A minibinder for a fungal polyketide cyclase/dehydrase

The surface this binder covers is a largely hydrophobic patch, where a helical stretch rich in leucine and tryptophan lies beside strands and loops bearing phenylalanines. It belongs to a polyketide cyclase/dehydrase from Sordariomycetes, and the 82-residue minibinder meets it mainly with its second and third helices. All structures and binding outcomes here are computed predictions, not laboratory measurements.

Target sequence: MSPILSVSTKIEIAASPAIVRSVFLDFARYPQWQPGWNIQPVDANKQPLDLKSGDGLKVNMNGSAHNPVVVENSPASFQWEGSLFGLAKGVHQFHFTPSETTLGNTTFTQGEDFRGLLITLSSPWWNSRKFDLSPWDKFNADLKNEAEKASKQSSEAEH

Starting binder: NDDDDAAGGDGGLSLEQLEAMLKDENTPIGKVFSLLVKAMKKNKNTDVTPVVNLMAFLFPMTKKQQALVKEMMQEELKKPDQ

Backbone model:
Amino acid sequence: MSPILSVSTKIEIAASPAIVRSVFLDFARYPQWQPGWNIQPVDANKQPLDLKSGDGLKVNMNGSAHNPVVVENSPASFQWEGSLFGLAKGVHQFHFTPSETTLGNTTFTQGEDFRGLLITLSSPWWNSRKFDLSPWDKFNADLKNEAEKASKQSSEAEH
Amino acid sequence: NDDDDAAGGDGGLSLEQLEAMLKDENTPIGKVFSLLVKAMKKNKNTDVTPVVNLMAFLFPMTKKQQALVKEMMQEELKKPDQ
Repeated sequence: MSPILSVSTKIEIAASPAIVRSVFLDFARYPQWQPGWNIQPVDANKQPLDLKSGDGLKVNMNGSAHNPVVVENSPASFQWEGSLFGLAKGVHQFHFTPSETTLGNTTFTQGEDFRGLLITLSSPWWNSRKFDLSPWDKFNADLKNEAEKASKQSSEAEH
Repeated sequence: NDDDDAAGGDGGLSLEQLEAMLKDENTPIGKVFSLLVKAMKKNKNTDVTPVVNLMAFLFPMTKKQQALVKEMMQEELKKPDQ
């Protein structure tokens, strides 16, 4: 059995999972708060909320473009699978989990599960290394800022 | 050790040592490099950036080591496919 490499990042967000997910899925607004990422359904008529397993995406993350396929879109998570020439595959994951430490908040997790020949062949190097996930940490921080603004605006409108 | 450039790299691997490993398909990184070059040629893809980024993620590299991998991949892509 080929090894699977898994990496992840987390951040606490002072907004409900539903608010965090709604900000995350509003891909058209990314240029306003996260211009390094562009995510679009391949079918331009499909709204992000209606994406389901098997639907195609066009993803560009800081200049690296690919066309992954959605594998989950639920209140709990959004996930896609990408491939590099069939030699490496990754399931990129975003989780909107109710915080266990602060009621009403979200633990947002971004991660990826890798598999494939290139992952297996490279295991002597990654097996004992700490990965640099700072680009994902930056995305997480930008999402936190945007979602917390949305949560505060919702709270202020109630008063 | 005066190899500060290896802070994100694999244990002080010199540029000369890395170059030799990349050319040797019997090493894991040389096999990965060869497979990626062949796949890029097959797909007529010359955009080395995402490919080098994956290699640098899997095989932690200094910026100098990444630049060497990029240069060698670009040179290999200029060669006719066998």

Every substitution is in the binder. Each mutant is made from the running best and compared with it, beginning with the starting binder.

Suppose Phe57Leu/Gln66Lys were present. Would predicted binding be poorer? No, it is better, and both substitutions are carried forward. In helix 3, Leu57 still lies against target Phe114 and Phe131 but no longer reaches Val7. Position 66, in helix 4, has no lasting contact before or after. The contacts do not explain the gain.

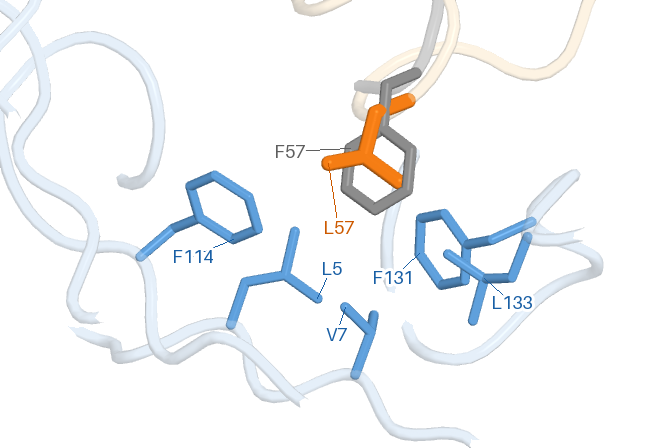
Phe57Leu, with the old side chain gray, the new one orange, and target Leu5, Val7, Phe114, Phe131 and Leu133 blue. In every panel, a dashed line is a polar contact in that particular model; the description keeps to bonds found in a majority of the models.

Is Pro50Tyr/Leu57Ala likely to strengthen binding? No, it is predicted to weaken it greatly. Tyr50 in helix 3 reaches target Ala65, His66 and Leu84, whereas proline only grazes Ser64. Ala57, however, loses target Phe114 and hardly reaches Phe131. A methyl group may be too small for this aromatic patch, although the tyrosine could share the blame.

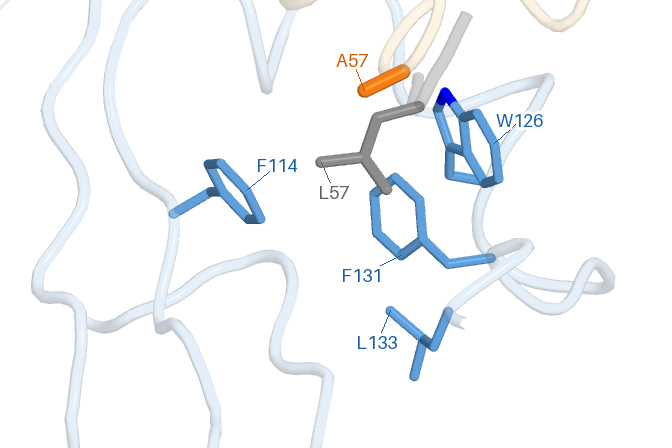
Leu57Ala beside target Phe114, Trp126, Phe131 and Leu133.

Would you expect Leu57Phe/Leu58Pro to help the binder engage the target? No, modelled engagement is far worse. Phe57 meets target Val7, Phe114, Leu133 and Trp136, but Pro58 gives up leucine's contacts with target Leu118 and Ile119, touching Leu5 and Ser122. Proline also lacks the amide hydrogen that a helix uses, so it may distort the end of helix 3.

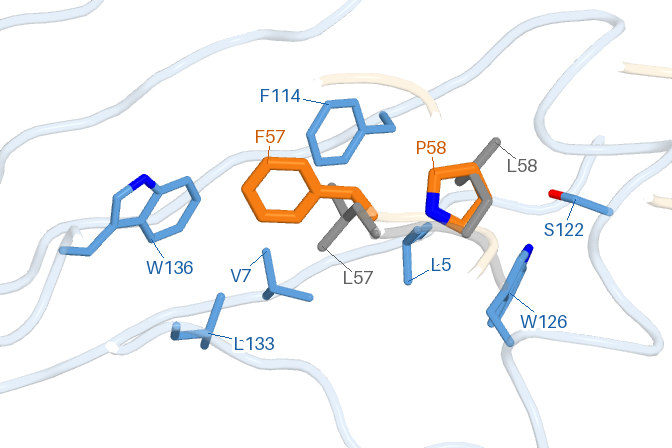
Leu57Phe/Leu58Pro among target Leu5, Val7, Phe114, Ser122, Leu133 and Trp136.

Consider Lys31Tyr/Leu54Pro. Does it raise, lower or preserve predicted binding? It lowers it sharply. In the running best, Lys31 in helix 2 brushes target Leu121 and Leu54 rests against target Phe114. The mutant cannot be placed reliably on the target, so its contacts are unknown. A proline disrupting the middle of helix 3 is a plausible cause.

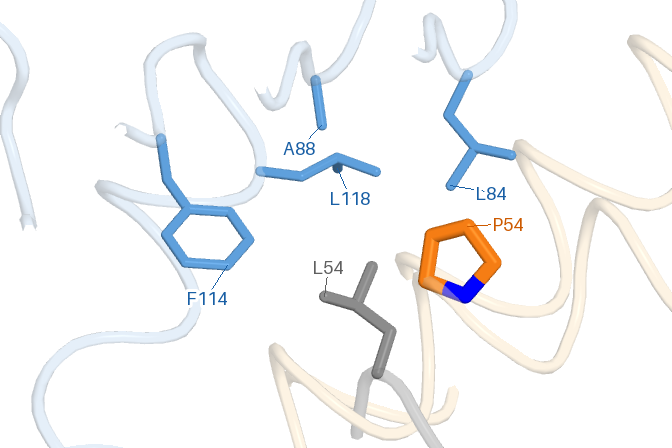
Leu54Pro with target Leu84, Ala88, Phe114 and Leu118.

Would Val51Phe/Leu54Met be expected to bind less well than the running best? Yes, weaker binding is predicted. In helix 3, Phe51 keeps target Leu84 and adds Phe85, while position 54 moves from target Phe114 to Leu84. Binder Met40 and Asn45 lose target Phe85, and binder Leu58 loses target Ile119. The added bulk may displace contacts that already fit.

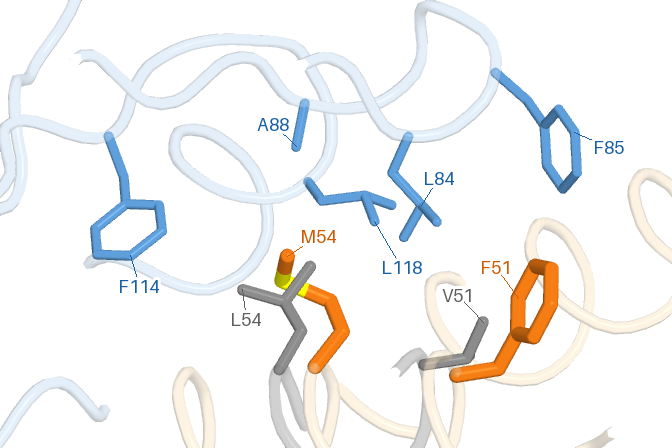
Val51Phe/Leu54Met near target Leu84, Phe85, Ala88, Phe114 and Leu118.

Is the binder expected to be worse after Gly8Asp/Val51Ser? No, it is predicted to bind better, and this mutant becomes the running best. Where valine leans on target Leu84, Ser51 only skims Leu84 and Phe85. Loop position 8 has no persistent contact either way, but the backbone of binder Leu57 gains a hydrogen bond to target Arg129. A smaller residue at 51 may let helix 3 settle differently, though neither substitution is tested alone.

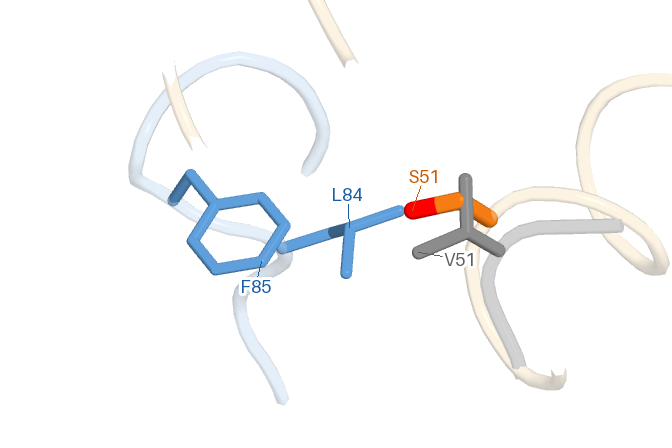
Val51Ser next to target Leu84 and Phe85.

Suppose Met40Ile/Asn43Met were present. Would this be predicted to be a poorer binder? Yes, a far poorer one. Both helix 2 positions still touch target Phe85, and binder Leu36 joins them, but binder Asn45 loses that ring and binder Leu57 loses target Leu5. These small shifts hardly explain so large a drop; shape may matter more here than added hydrophobicity.

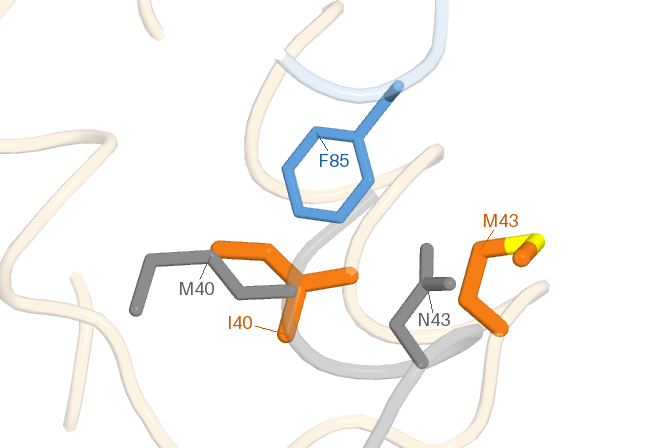
Met40Ile/Asn43Met around target Phe85.

Is Pro28Leu/Pro50Val likely to strengthen binding? No, computed binding is much weaker. Pro28 in helix 2 sits against target Trp125, whereas Leu28 finds no stable partner. Position 50 stays marginal, brushing target Ser64 instead of Leu84. Proline rings stack well on aromatic faces, so losing that pairing may be the main cost.

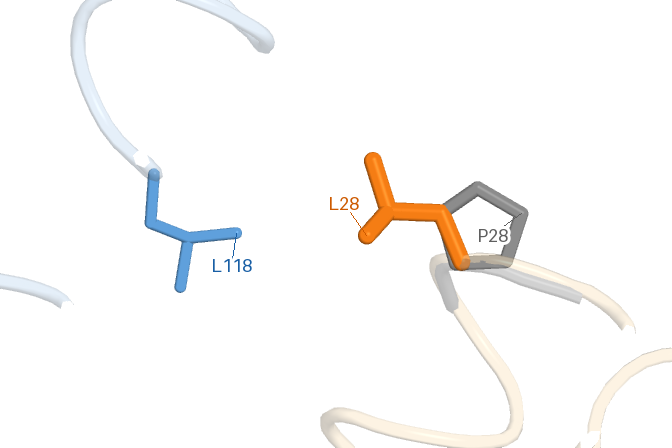
Pro28Leu near target Leu118, with the old binder overlaid on the new pose.

Would you expect Asn43Glu/Asn45His to help engagement? No, predicted engagement seems unaffected, and the running best stays. Glu43 in helix 2 and His45 in the following loop both touch target Phe85, as the asparagines do, and binder Leu36 also reaches it. This rim of the interface appears to accept different polar side chains.

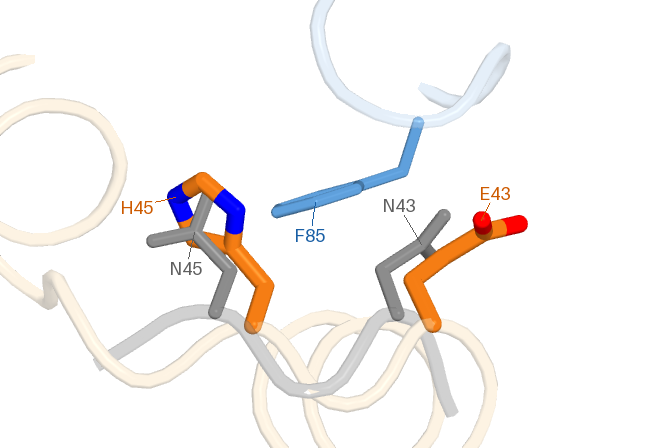
Asn43Glu/Asn45His beside target Phe85.

Consider Leu36Arg/Leu58Arg. Does it raise, lower or preserve binding? It lowers predicted binding greatly, and the binder adopts a different pose. Leu36 in helix 2 contacts target Leu84 and Leu118, while Leu58 contacts target Leu118, Ile119, Ser122 and Trp126. Arg36 instead lies against target Phe85 and hydrogen bonds to its backbone, and Arg58 holds no lasting contact. Burying charge in this oily centre is probably too costly.

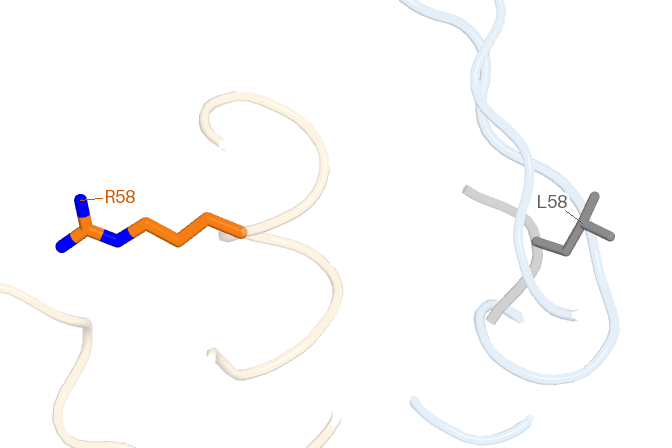
Leu58Arg, with the old binder overlaid on the new pose and no target residue close enough to draw.

Is weaker binding predicted for Leu57Phe/Pro60Gly than for the running best? No, better binding is expected, and both substitutions are kept. Phe57 retains leucine's contacts with target Leu5, Phe114 and Phe131 and adds Val7. Loop residue Gly60 only grazes target Arg129, which proline rests against, but the binder backbone now hydrogen bonds to that arginine from Leu58 as well as position 57. Glycine's flexibility may allow this. The ring cannot take sole credit, especially as the reverse substitution also appears in an improved mutant.

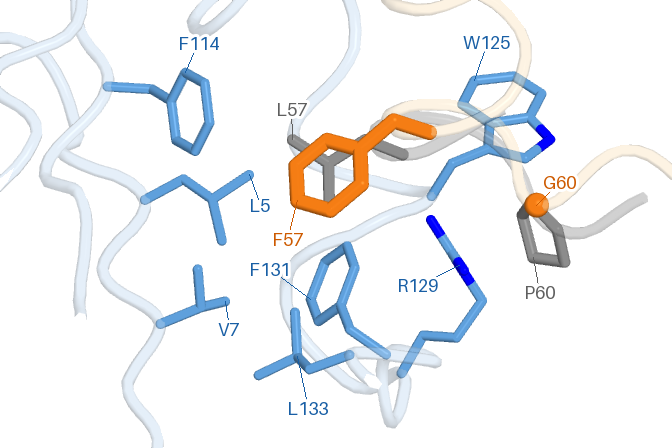
Leu57Phe/Pro60Gly with target Leu5, Val7, Phe114, Trp125, Arg129 and Phe131.

Suppose Lys31Phe/Gly60Asp were present. Would modelled binding be poorer? Yes, it is predicted to be far poorer. Phe31 makes fuller contact with target Leu121 than lysine does, and Asp60 forms a salt bridge with target Arg129. Yet binder Leu35, Phe57 and Leu58 lose target Leu117, Leu5 and Leu118, respectively. Gains at the edge seem to come at the expense of central packing.

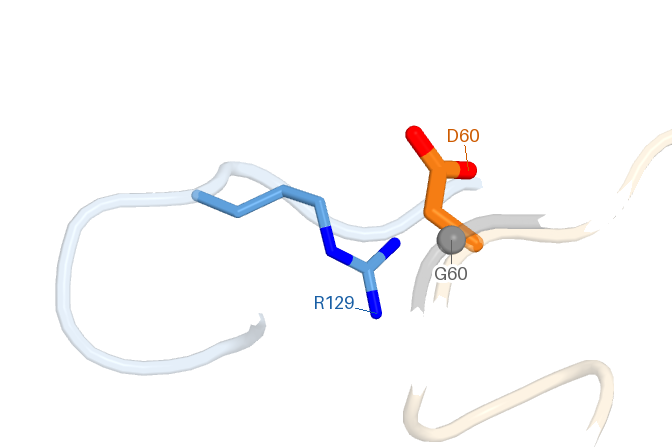
Gly60Asp beside target Arg129.

Is Pro28Met/Val32Trp likely to strengthen binding? No, it is expected to weaken it greatly. Met28 keeps target Trp125 and adds Ser122. In helix 2, Val32 meets target Leu118 and Leu121, whereas Trp32 spans Ala88, Leu118 and Ile119 and hydrogen bonds to Ser122. Meanwhile binder Leu35 loses target Leu117, and binder Phe57 loses target Leu5 and its bond to Arg129. The large indole may wedge the surfaces out of register.

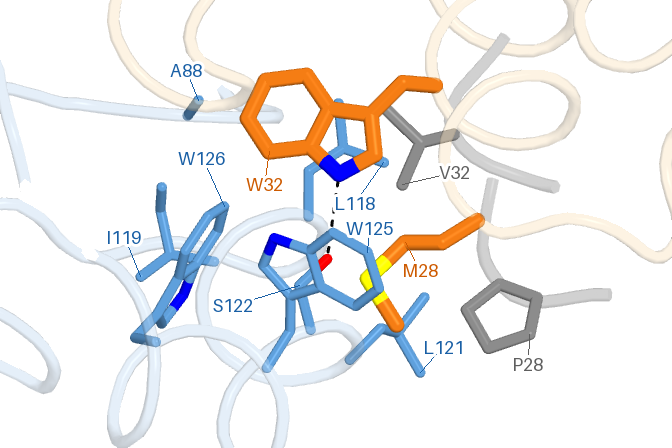
Pro28Met/Val32Trp among target Ala88, Leu118, Ile119, Leu121, Ser122 and Trp125.

Would you expect Ala39Leu/Phe59Val to help engagement? No, it severely hinders modelled engagement, and the pose shifts. Leu39 in helix 2 keeps target Phe85 and adds Leu87, while Val59 in helix 3 keeps target Trp125 but loses Ser122. Binder Val32, Leu35 and Asn45 lose target Leu118, Leu117 and Phe85, respectively. Crowding at 39, a missing ring at 59, or both could be responsible.

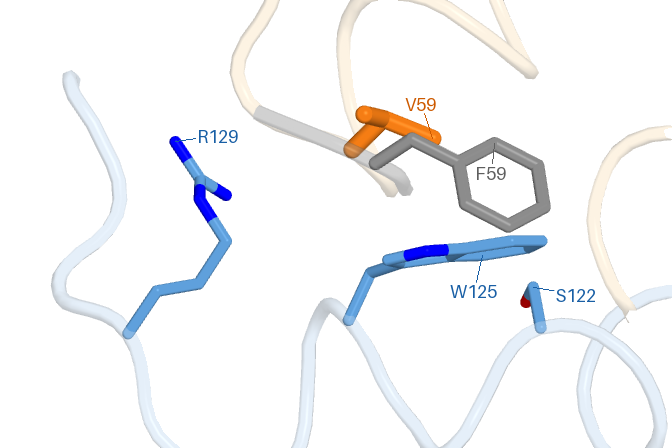
Phe59Val near target Ser122, Trp125 and Arg129.

Consider Asn43Lys/Glu71Arg. Does it raise, lower or preserve predicted binding? It roughly preserves it, leaving the running best unchanged. Lys43 touches target Phe85 as asparagine does, position 71 in helix 4 has no regular contact in either form, and binder Asp10 picks up target Trp125. With both glutamate and lysine tolerated, charge at 43 seems to matter little.

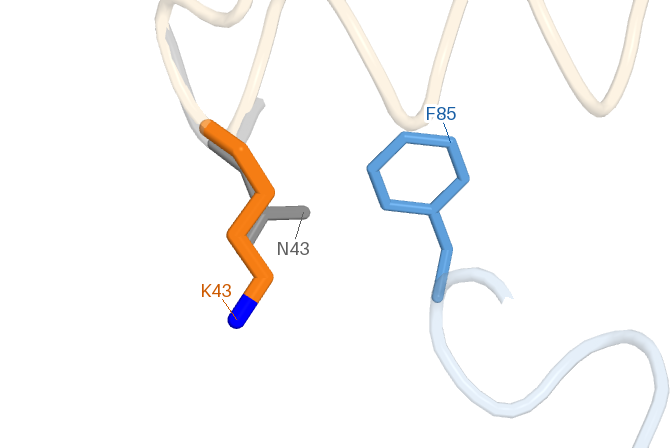
Asn43Lys next to target Phe85.

Would Pro28Val/Phe57Tyr be expected to bind less well? No, comparable binding is predicted, and the running best stays. Tyr57 loses target Val7 but keeps Leu5, Phe114, Phe131 and the backbone bond to Arg129. Val28 only brushes target Leu121, Ser122 and Trp125, but binder Met21 and Ile29 now reach that tryptophan, perhaps making up for the proline.

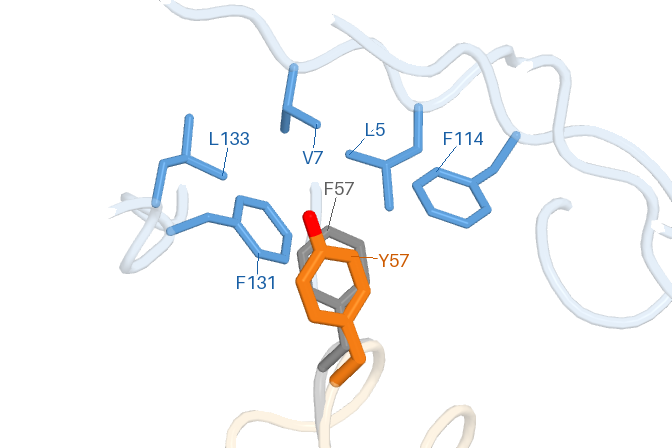
Phe57Tyr with target Leu5, Val7, Phe114, Phe131 and Leu133.

The best design overall carries Gly8Asp/Val51Ser/Pro60Gly/Gln66Lys, with position 57 back at its starting phenylalanine. Its predicted binding is far better than that of the starting binder, and its interface is modelled with confidence.

Final binder: NDDDDAADGDGGLSLEQLEAMLKDENTPIGKVFSLLVKAMKKNKNTDVTPSVNLMAFLFGMTKKQKALVKEMMQEELKKPDQ

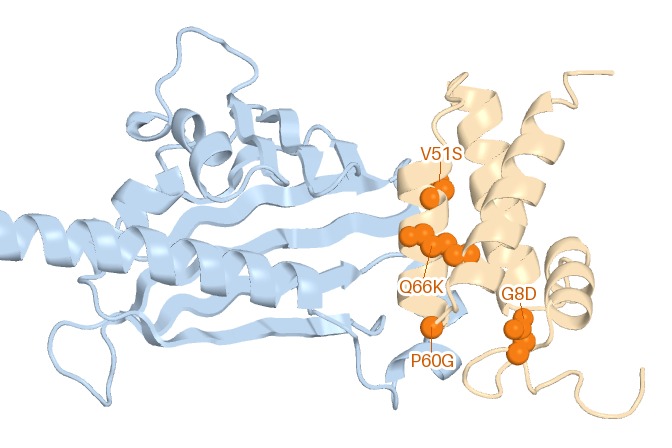
The whole final complex, with the target pale blue, the binder pale orange, and side chains that differ from the start as orange spheres.

For this target, the predictions favor a closely fitted hydrophobic face on two intact helices, although paired substitutions make each position's role an inference. On helix 2, binder Val32, Leu35 and Leu36 cover the target's leucines, Pro28 meets target Trp125, and Ala39 and Met40 flank target Phe85, with some freedom for polar residues at binder positions 43 and 45. On helix 3, position 57 suits phenylalanine, tyrosine or leucine against target Phe114 and Phe131, binder Leu58 covers target Leu118 and Ile119, and binder Phe59 meets target Trp125. A small residue at 51 and glycine at 60 accompany backbone hydrogen bonds to target Arg129.

The predictions disfavor mutants with proline at 54 or 58, arginine at 36 and 58, alanine at 57, or extra bulk at 32, 39 or 51. A new contact, even a salt bridge, seldom appears to pay when it disturbs the hydrophobic packing already in place.